Side-chain changes in an antibody Fv modelled against a Rho-binding antiterminator

The target is the Rho-binding antiterminator from Pseudoalteromonas: MLSCEQHDYLEVACVYHFELEVTTTDGHSYLGLAKDVRYENKTQCLVLESGSVQNAVSIAQITSLVALTDNPYFQRVDAGF

The starting Fv, numbered sequentially along each chain, is: VH: QVQLQQSGPELVKPGVSVKISCKASGYTFTDHNIYWVKQRPGQGLEWIGWIFPSEGYAKYNEKFKGKATLTADTSSSTASMQLSSLTSEDSAVYFCARGRFGIMAYWGQGTSVTVSS VL: DIVLTQSPASLAVSLGQRATISCRASESVSDSGSRNVNWYQQKPGQPPKLLIYRASNLESGIPARFSGSGSRTDFTLTINPVEADDVATYYCQQKRDGTYTFGSGTKLEIK

The two are predicted to dock like this:
Amino acid sequence: MLSCEQHDYLEVACVYHFELEVTTTDGHSYLGLAKDVRYENKTQCLVLESGSVQNAVSIAQITSLVALTDNPYFQRVDAGF
Amino acid sequence: QVQLQQSGPELVKPGVSVKISCKASGYTFTDHNIYWVKQRPGQGLEWIGWIFPSEGYAKYNEKFKGKATLTADTSSSTASMQLSSLTSEDSAVYFCARGRFGIMAYWGQGTSVTVSS
Amino acid sequence: DIVLTQSPASLAVSLGQRATISCRASESVSDSGSRNVNWYQQKPGQPPKLLIYRASNLESGIPARFSGSGSRTDFTLTINPVEADDVATYYCQQKRDGTYTFGSGTKLEIK
Repeated sequence: MLSCEQHDYLEVACVYHFELEVTTTDGHSYLGLAKDVRYENKTQCLVLESGSVQNAVSIAQITSLVALTDNPYFQRVDAGF
Repeated sequence: QVQLQQSGPELVKPGVSVKISCKASGYTFTDHNIYWVKQRPGQGLEWIGWIFPSEGYAKYNEKFKGKATLTADTSSSTASMQLSSLTSEDSAVYFCARGRFGIMAYWGQGTSVTVSS
Repeated sequence: DIVLTQSPASLAVSLGQRATISCRASESVSDSGSRNVNWYQQKPGQPPKLLIYRASNLESGIPARFSGSGSRTDFTLTINPVEADDVATYYCQQKRDGTYTFGSGTKLEIK
């Protein structure tokens, strides 16, 4: 379950289409434009777009969220936050 | 297809202000920031600041606070920089650039500003 | 503020040989090993052109003879083999906390 603060960061990123670098518990990193937060198979996922490809990243597995788009809201959010 | 078209050269007197424009095309203007960079003749590159067009929020290099003012007009897809109280130190070529994943990937052609006494 | 020191300031290389340009940051340009260093080429009268992003990624449309490496404080741009079209000034650039710094530049010439 997302904290209120974590949910706000993802919402802002999706509203403004931030370019993100997202790292997951398995050590993989995903680069893409934040598009949406969706439920897939009872799991909340962040949808990232890179070119014509979309990746759904399980939010529960995110260990870091980096805004590569310079913005007034956040630069980096780490898991265990 | 991403294009940034800057306004033409400026020859101005000390103490006045000048406004440089950067018209963007080939992408959704509000999805990417515009960066501004200064280059004095025969010298290196110096970051001035960036603007977040959706909110009109700008962040500046401390050296340029009070000198540069960044704005964005989303209806015309145009970013602008105003330089105030011009001195000979402001004579330079000024570039705008569009970000891609925090990288200045697409550049305008540059605008020459010459401050003559 | 991070200072980027490039070396050498100028470099003369024979056609077909290897050119190596160094960029050193006064402190780590990333936390956790991230490599937020980019390389640009600039010819007289032209805007800078992106060559390498995030230390080692080749920009689309740039010849494979350009490559980048390094991490934390020490970064390198390599041109191998050098061709006549490579006469230009090269700049490294870093980003940290929404602020940007360029290196002092390295001018490449052909001998």

Every structure and binding outcome here is a computed prediction, and nothing has been measured.

In the first trial, heavy-chain p.Ser54Thr with light-chain p.Lys95Trp is predicted to be strongly unfavorable relative to the parent, the best design so far. The parent's Ser54 rests against target Tyr16, while Lys95, in CDR-L3, forms a salt bridge with target Asp70 and hydrogen-bonds to the Leu68 backbone. The variant has no reliable pose. Losing the lysine's charge is a plausible cause, but the two changes are not separated.

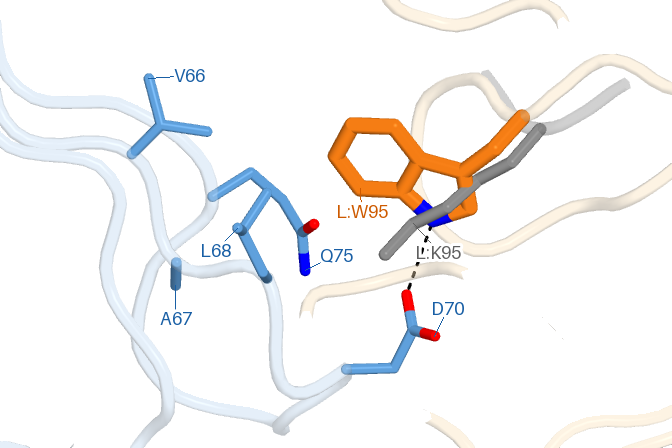
Light-chain p.Lys95Trp, old side chain in gray and new in orange, with target residues including Leu68 and Asp70 in blue. In every panel, a dashed line is a polar contact in that particular model; the text counts only contacts that most of the models share.

The effect of heavy-chain p.Glu55Ile and p.Arg100Tyr on predicted binding is neutral, and the parent stays. Glu55, in CDR-H2, hydrogen-bonds to target Tyr16 and Tyr73, which isoleucine only grazes. Position 100 lies at the fringe of target Glu19 as either residue. The glutamate's hydrogen bonds appear dispensable in this pairing.

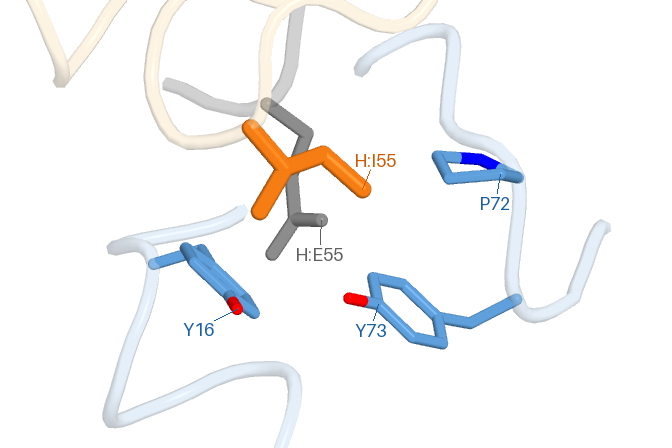
Heavy-chain p.Glu55Ile with target Tyr16, Pro72 and Tyr73.

Predicted binding after light-chain p.Asp97Arg is worse than that of the parent. This CDR-L3 position only brushes target Gln75 before and after the charge reversal, so the contacts do not explain the loss.

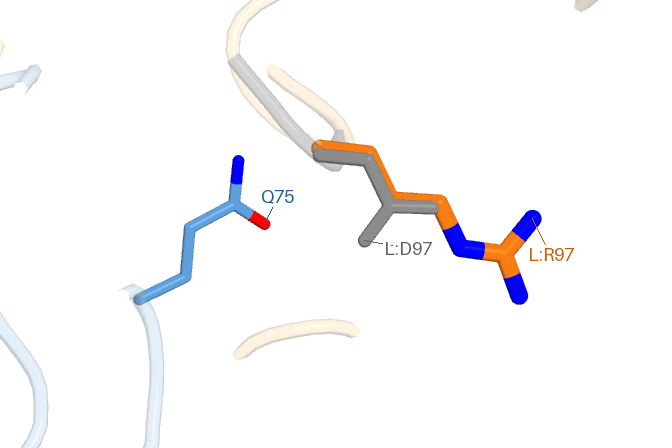
Light-chain p.Asp97Arg with target Gln75.

With light-chain p.Gly33Leu and p.Ser34Thr, the modelled interaction is about as strong as before. Neither original CDR-L1 residue contacts the target steadily. The leucine just reaches target Arg76, the threonine finds no partner, and heavy-chain His32 gains a hydrogen bond to target Glu19. The pair is not kept.

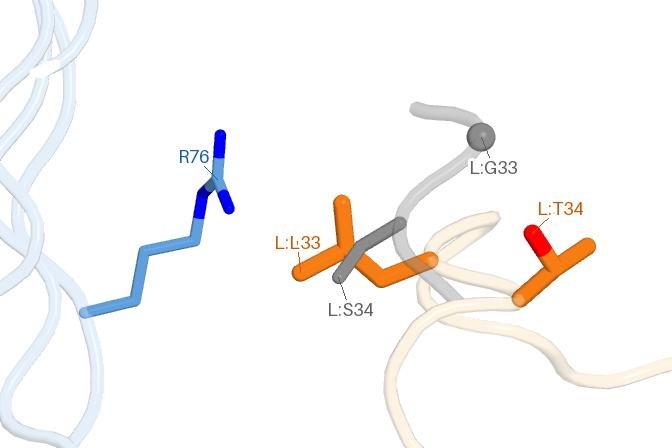
Light-chain p.Gly33Leu and p.Ser34Thr with target Arg76.

Heavy-chain p.Asp31Leu has essentially no effect on predicted binding and is not adopted. Asp31, in CDR-H1, both hydrogen-bonds to and lies against target His17. Leucine keeps only the packing, which suggests that a polar partner for this histidine is optional.

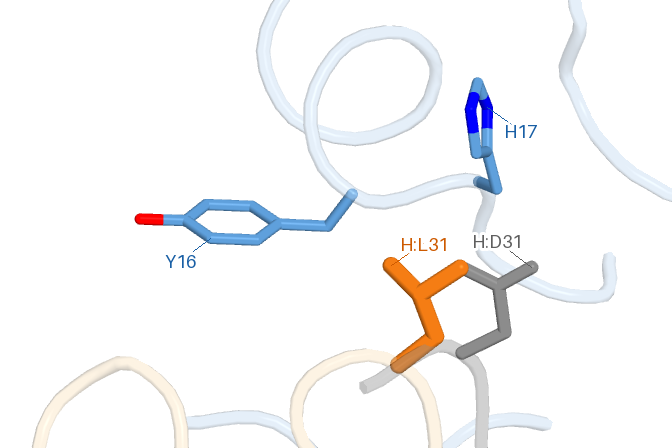
Heavy-chain p.Asp31Leu with target Tyr16 and His17.

The effect of heavy-chain p.Asp31His and p.Gly102Phe is predicted to be detrimental. His31 preserves both kinds of contact with target His17. In CDR-H3, however, Phe102 packs against target Leu68 in place of the glycine's backbone-to-backbone hydrogen bond. Light-chain Lys95 also loses its bond to Leu68, and heavy-chain Glu55 its bond to target Tyr73. Crowding at position 102 is the likelier cause, though it is not isolated.

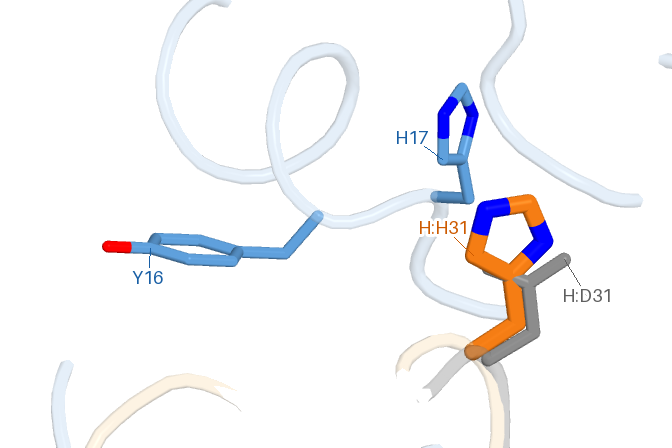
Heavy-chain p.Asp31His with target Tyr16 and His17.

After heavy-chain p.Arg100Lys and p.Gly102Val, computed binding is weaker than the parent's. Lysine keeps the positive charge and the marginal contact with target Glu19. Valine, like phenylalanine, trades the backbone bond to target Leu68 for packing, and heavy-chain Phe101 loses contact with target Gly32. Side-chain packing here may be a poor substitute for the close backbone approach that glycine allows.

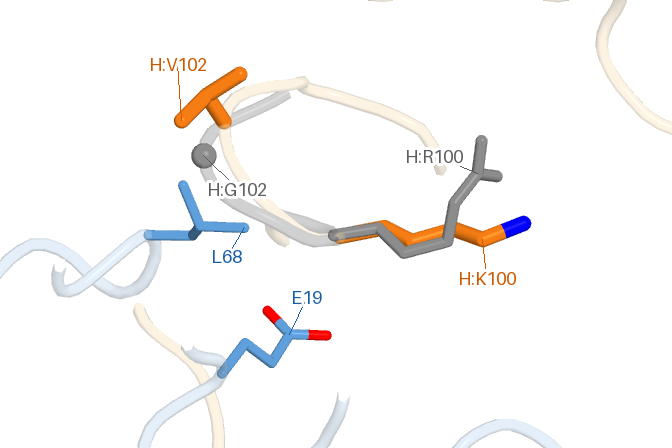
Heavy-chain p.Arg100Lys and p.Gly102Val with target Glu19 and Leu68.

With heavy-chain p.Phe52Gly and light-chain p.Arg54Asn, the predicted interaction is severely undermined, and no dependable pose emerges. Phe52, in CDR-H2, lies against target Tyr16, Phe18, Asn71 and Pro72, whereas Arg54, in CDR-L2, only skims target Leu68. Removing the ring from this largely nonpolar patch probably matters more, although both changes could contribute.

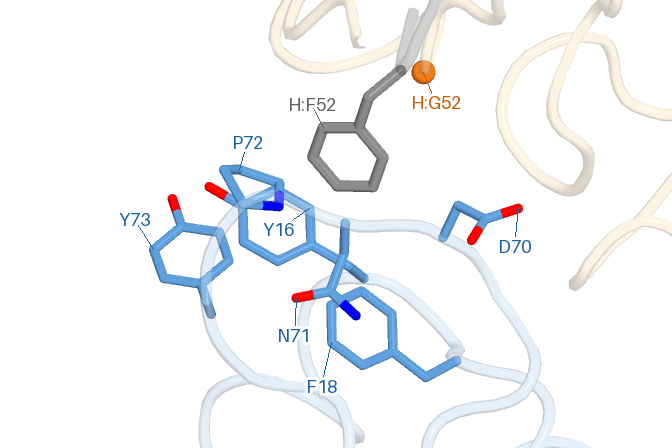
Heavy-chain p.Phe52Gly, superposed on the parent's pose, with target Tyr16, Phe18, Asn71 and Pro72.

Heavy-chain p.Asp31Trp with p.Phe101Gln is predicted to be favorable, and this variant becomes the parent. Trp31 gives up the hydrogen bond to target His17 but spans both His17 and Leu33. Gln101, in CDR-H3, retains the backbone bond to target Glu19 and packing on Glu19 and Leu68, while releasing Leu31 and Gly32. The broad indole surface or the more polar neighbor for Glu19 could account for the gain.

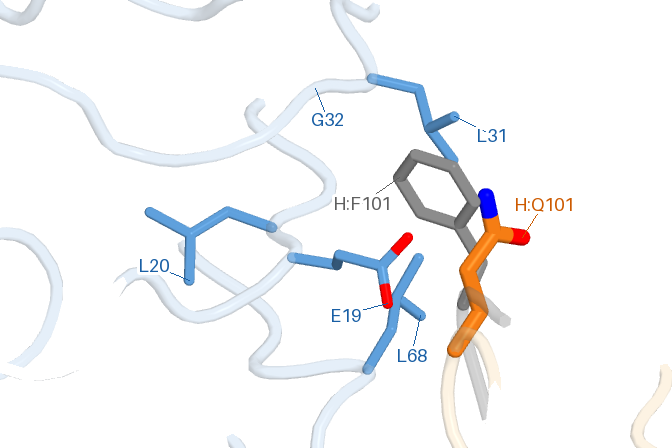
Heavy-chain p.Phe101Gln with target Glu19, Leu31, Gly32 and Leu68.

The computed effect of heavy-chain p.Tyr35Asp and p.Gly102Asn is strongly detrimental. Tyr35, in CDR-H1, hydrogen-bonds to target Asp70. The shorter aspartate makes no stable contact and brings a like charge toward that residue. Asn102 keeps the backbone bond to target Leu68 and adds packing, although light-chain Lys95 loses its own bond there. Poorer coordination of Asp70 is a reasonable but untested explanation.

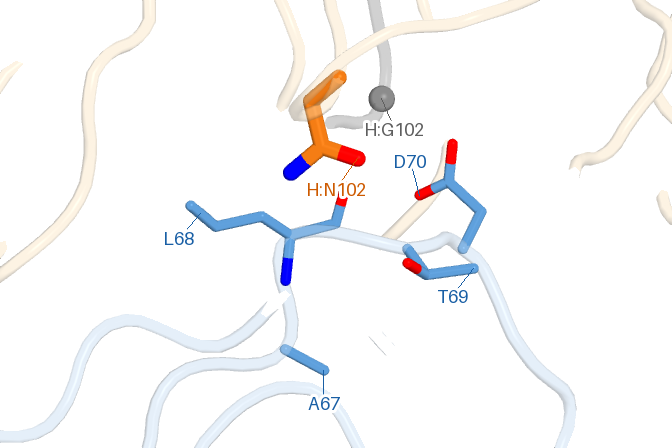
Heavy-chain p.Gly102Asn with target Leu68, Thr69 and Asp70.

Predicted binding after light-chain p.Gly98Ser and p.Thr99Lys is better than that of the parent, and both CDR-L3 changes are carried forward. Gly98 barely reaches target Asp70 and Gln75, whereas serine hydrogen-bonds to Asp70. Position 99 has no steady contact in either form. An extra donor suits the carboxylate, but the lysine's charge may also help.

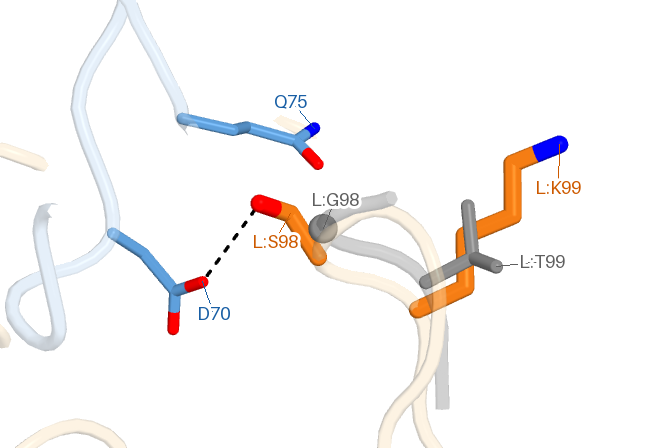
Light-chain p.Gly98Ser and p.Thr99Lys with target Asp70 and Gln75.

Due to heavy-chain p.Tyr57Trp, the modelled interaction is reinforced, and the change joins the parent. Tyr57, in CDR-H2, packs only on target Pro72, while tryptophan covers Tyr16, Phe18, Pro72 and Tyr73. Heavy-chain Phe52 exchanges target Asn71 and Pro72 for Thr69, and Ser54 leaves Tyr16. Heavy-chain Asn33 gains packing on target Asp70, and light-chain Ser34 bonds to target Glu21. The larger ring appears to fit the aromatic patch more fully.

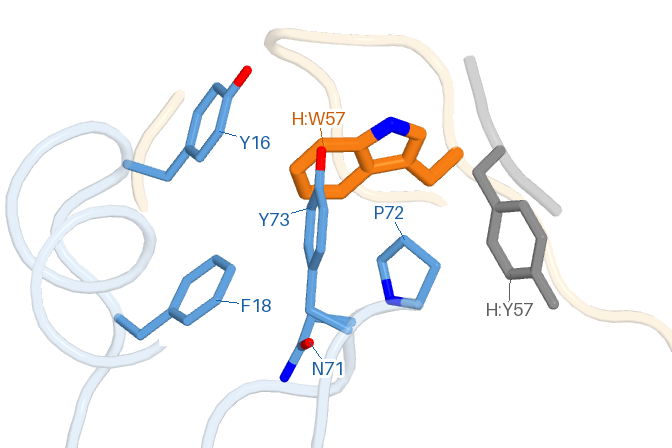
Heavy-chain p.Tyr57Trp with target Tyr16, Phe18, Pro72 and Tyr73.

Light-chain p.Ser32Met with p.Asp97Gly has no appreciable effect on predicted binding, so the parent stands. Methionine loosens the CDR-L1 serine's contact with target Arg76, and light-chain Ser34 loses its bond to target Glu21. Position 97, which now hydrogen-bonds to target Gln75 through its backbone, does so equally as glycine, so this bond needs no side chain.

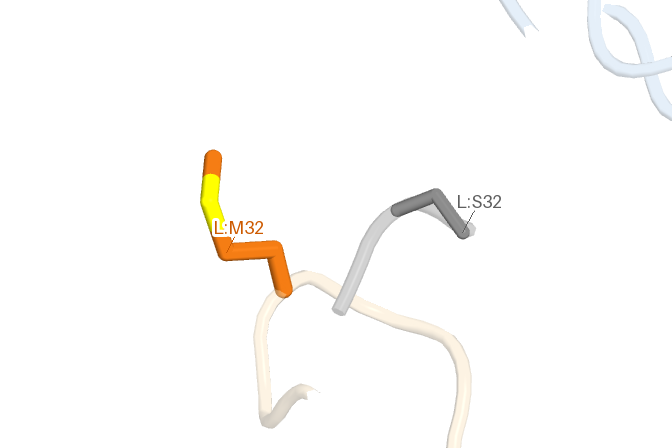
Light-chain p.Ser32Met, with the parent superposed on the variant's pose and no target residue near enough to draw.

The effect of light-chain p.Lys95Asn on predicted binding is detrimental. The short, neutral asparagine loses both the salt bridge to target Asp70 and the bond to the Leu68 backbone. Heavy-chain Gln101 and Gly102 also lose their backbone bonds to the target. Heavy-chain Arg100 gains a salt bridge to target Glu19 and packs on Glu19 and Leu68, without making up the loss. The lysine's reach and charge seem to hold this region in place.

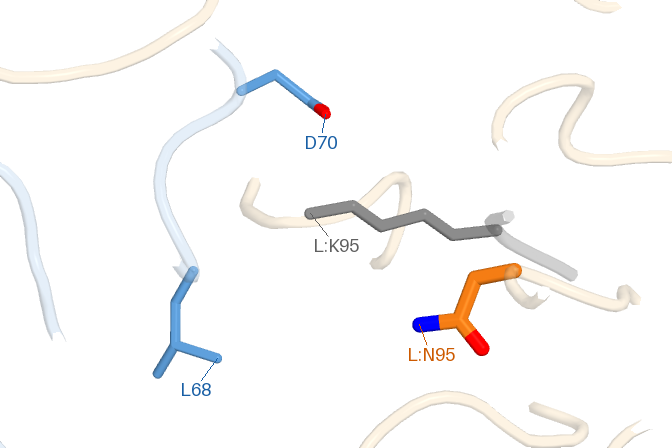
Light-chain p.Lys95Asn with target Leu68 and Asp70.

After heavy-chain p.Asn33Arg, predicted binding is far worse than the parent's, and the complex cannot be placed with confidence. Asn33, in CDR-H1, sits against target Asp70 and hydrogen-bonds to its backbone. Arginine would complement the charge but is probably too long for this closely surrounded site.

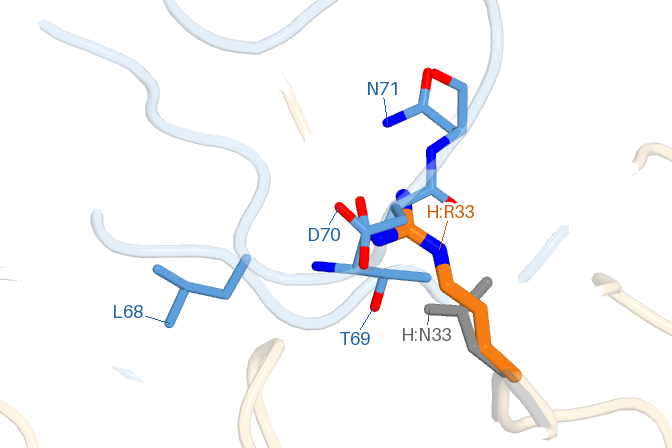
Heavy-chain p.Asn33Arg, superposed on the parent's pose, with target Leu68, Thr69, Asp70 and Asn71.

With heavy-chain p.Trp50His and p.Gly102Phe, the computed interaction is badly undermined, leaving no trustworthy pose. Trp50, in CDR-H2, packs against target Asp70 and Asn71, and histidine offers less surface. Phe102 has already been seen to lack the glycine's backbone bond to target Leu68. Either change, or both, may be responsible.

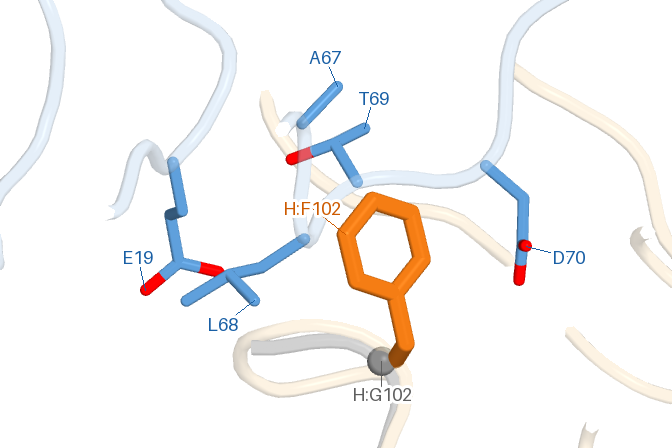
Heavy-chain p.Gly102Phe, superposed on the parent's pose, with target Glu19, Leu68 and Asp70.

Heavy-chain p.Arg100Ile is predicted to be unfavorable. Both residues make only glancing contact with target Glu19, and light-chain Ser34 loses its bond to target Glu21. Charge alone is a doubtful explanation, since tyrosine was tolerated here alongside p.Glu55Ile, and the direct contacts leave the result unexplained.

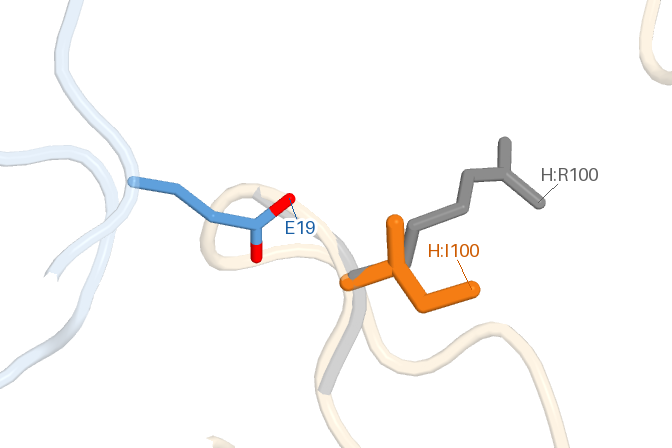
Heavy-chain p.Arg100Ile with target Glu19.

The best design overall carries heavy-chain p.Asp31Trp, p.Tyr57Trp and p.Phe101Gln with light-chain p.Gly98Ser and p.Thr99Lys. Its interface is modelled with confidence, and its predicted binding is far better than that of the starting Fv.

Its sequence is: VH: QVQLQQSGPELVKPGVSVKISCKASGYTFTWHNIYWVKQRPGQGLEWIGWIFPSEGWAKYNEKFKGKATLTADTSSSTASMQLSSLTSEDSAVYFCARGRQGIMAYWGQGTSVTVSS VL: DIVLTQSPASLAVSLGQRATISCRASESVSDSGSRNVNWYQQKPGQPPKLLIYRASNLESGIPARFSGSGSRTDFTLTINPVEADDVATYYCQQKRDSKYTFGSGTKLEIK

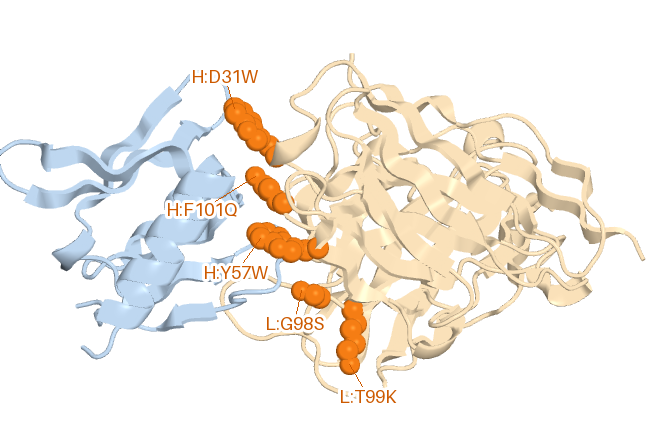
The complete final complex, with the target in pale blue, the Fv in pale orange and side chains that differ from the start as orange spheres.

The predictions favor a binder that surrounds target Asp70, in the loop from Leu68 to Tyr73, with well-fitted hydrogen-bond donors. Light-chain Lys95 supplies a long, positive side chain, light-chain Ser98 and Tyr100 and heavy-chain Tyr35 supply hydroxyls, and the compact heavy-chain Asn33 reaches the backbone. Heavy-chain Trp50 packs alongside. Large aromatics at heavy-chain 52 and 57 suit the target patch of Tyr16, Phe18, Pro72 and Tyr73, with tryptophan preferred to tyrosine at 57. Heavy-chain Gln101 and Gly102 provide backbone bonds to target Glu19 and Leu68. Heavy-chain 31 accepts nonpolar packing against target His17, and the hydrogen bonds of heavy-chain Glu55 appear optional.

The predictions disfavor asparagine at light-chain 95, arginine at heavy-chain 33 or light-chain 97, and isoleucine at heavy-chain 100. On the weaker evidence of paired changes, they also argue against replacing heavy-chain Gly102, putting an acid at heavy-chain 35, or shrinking the rings at heavy-chain 50 and 52.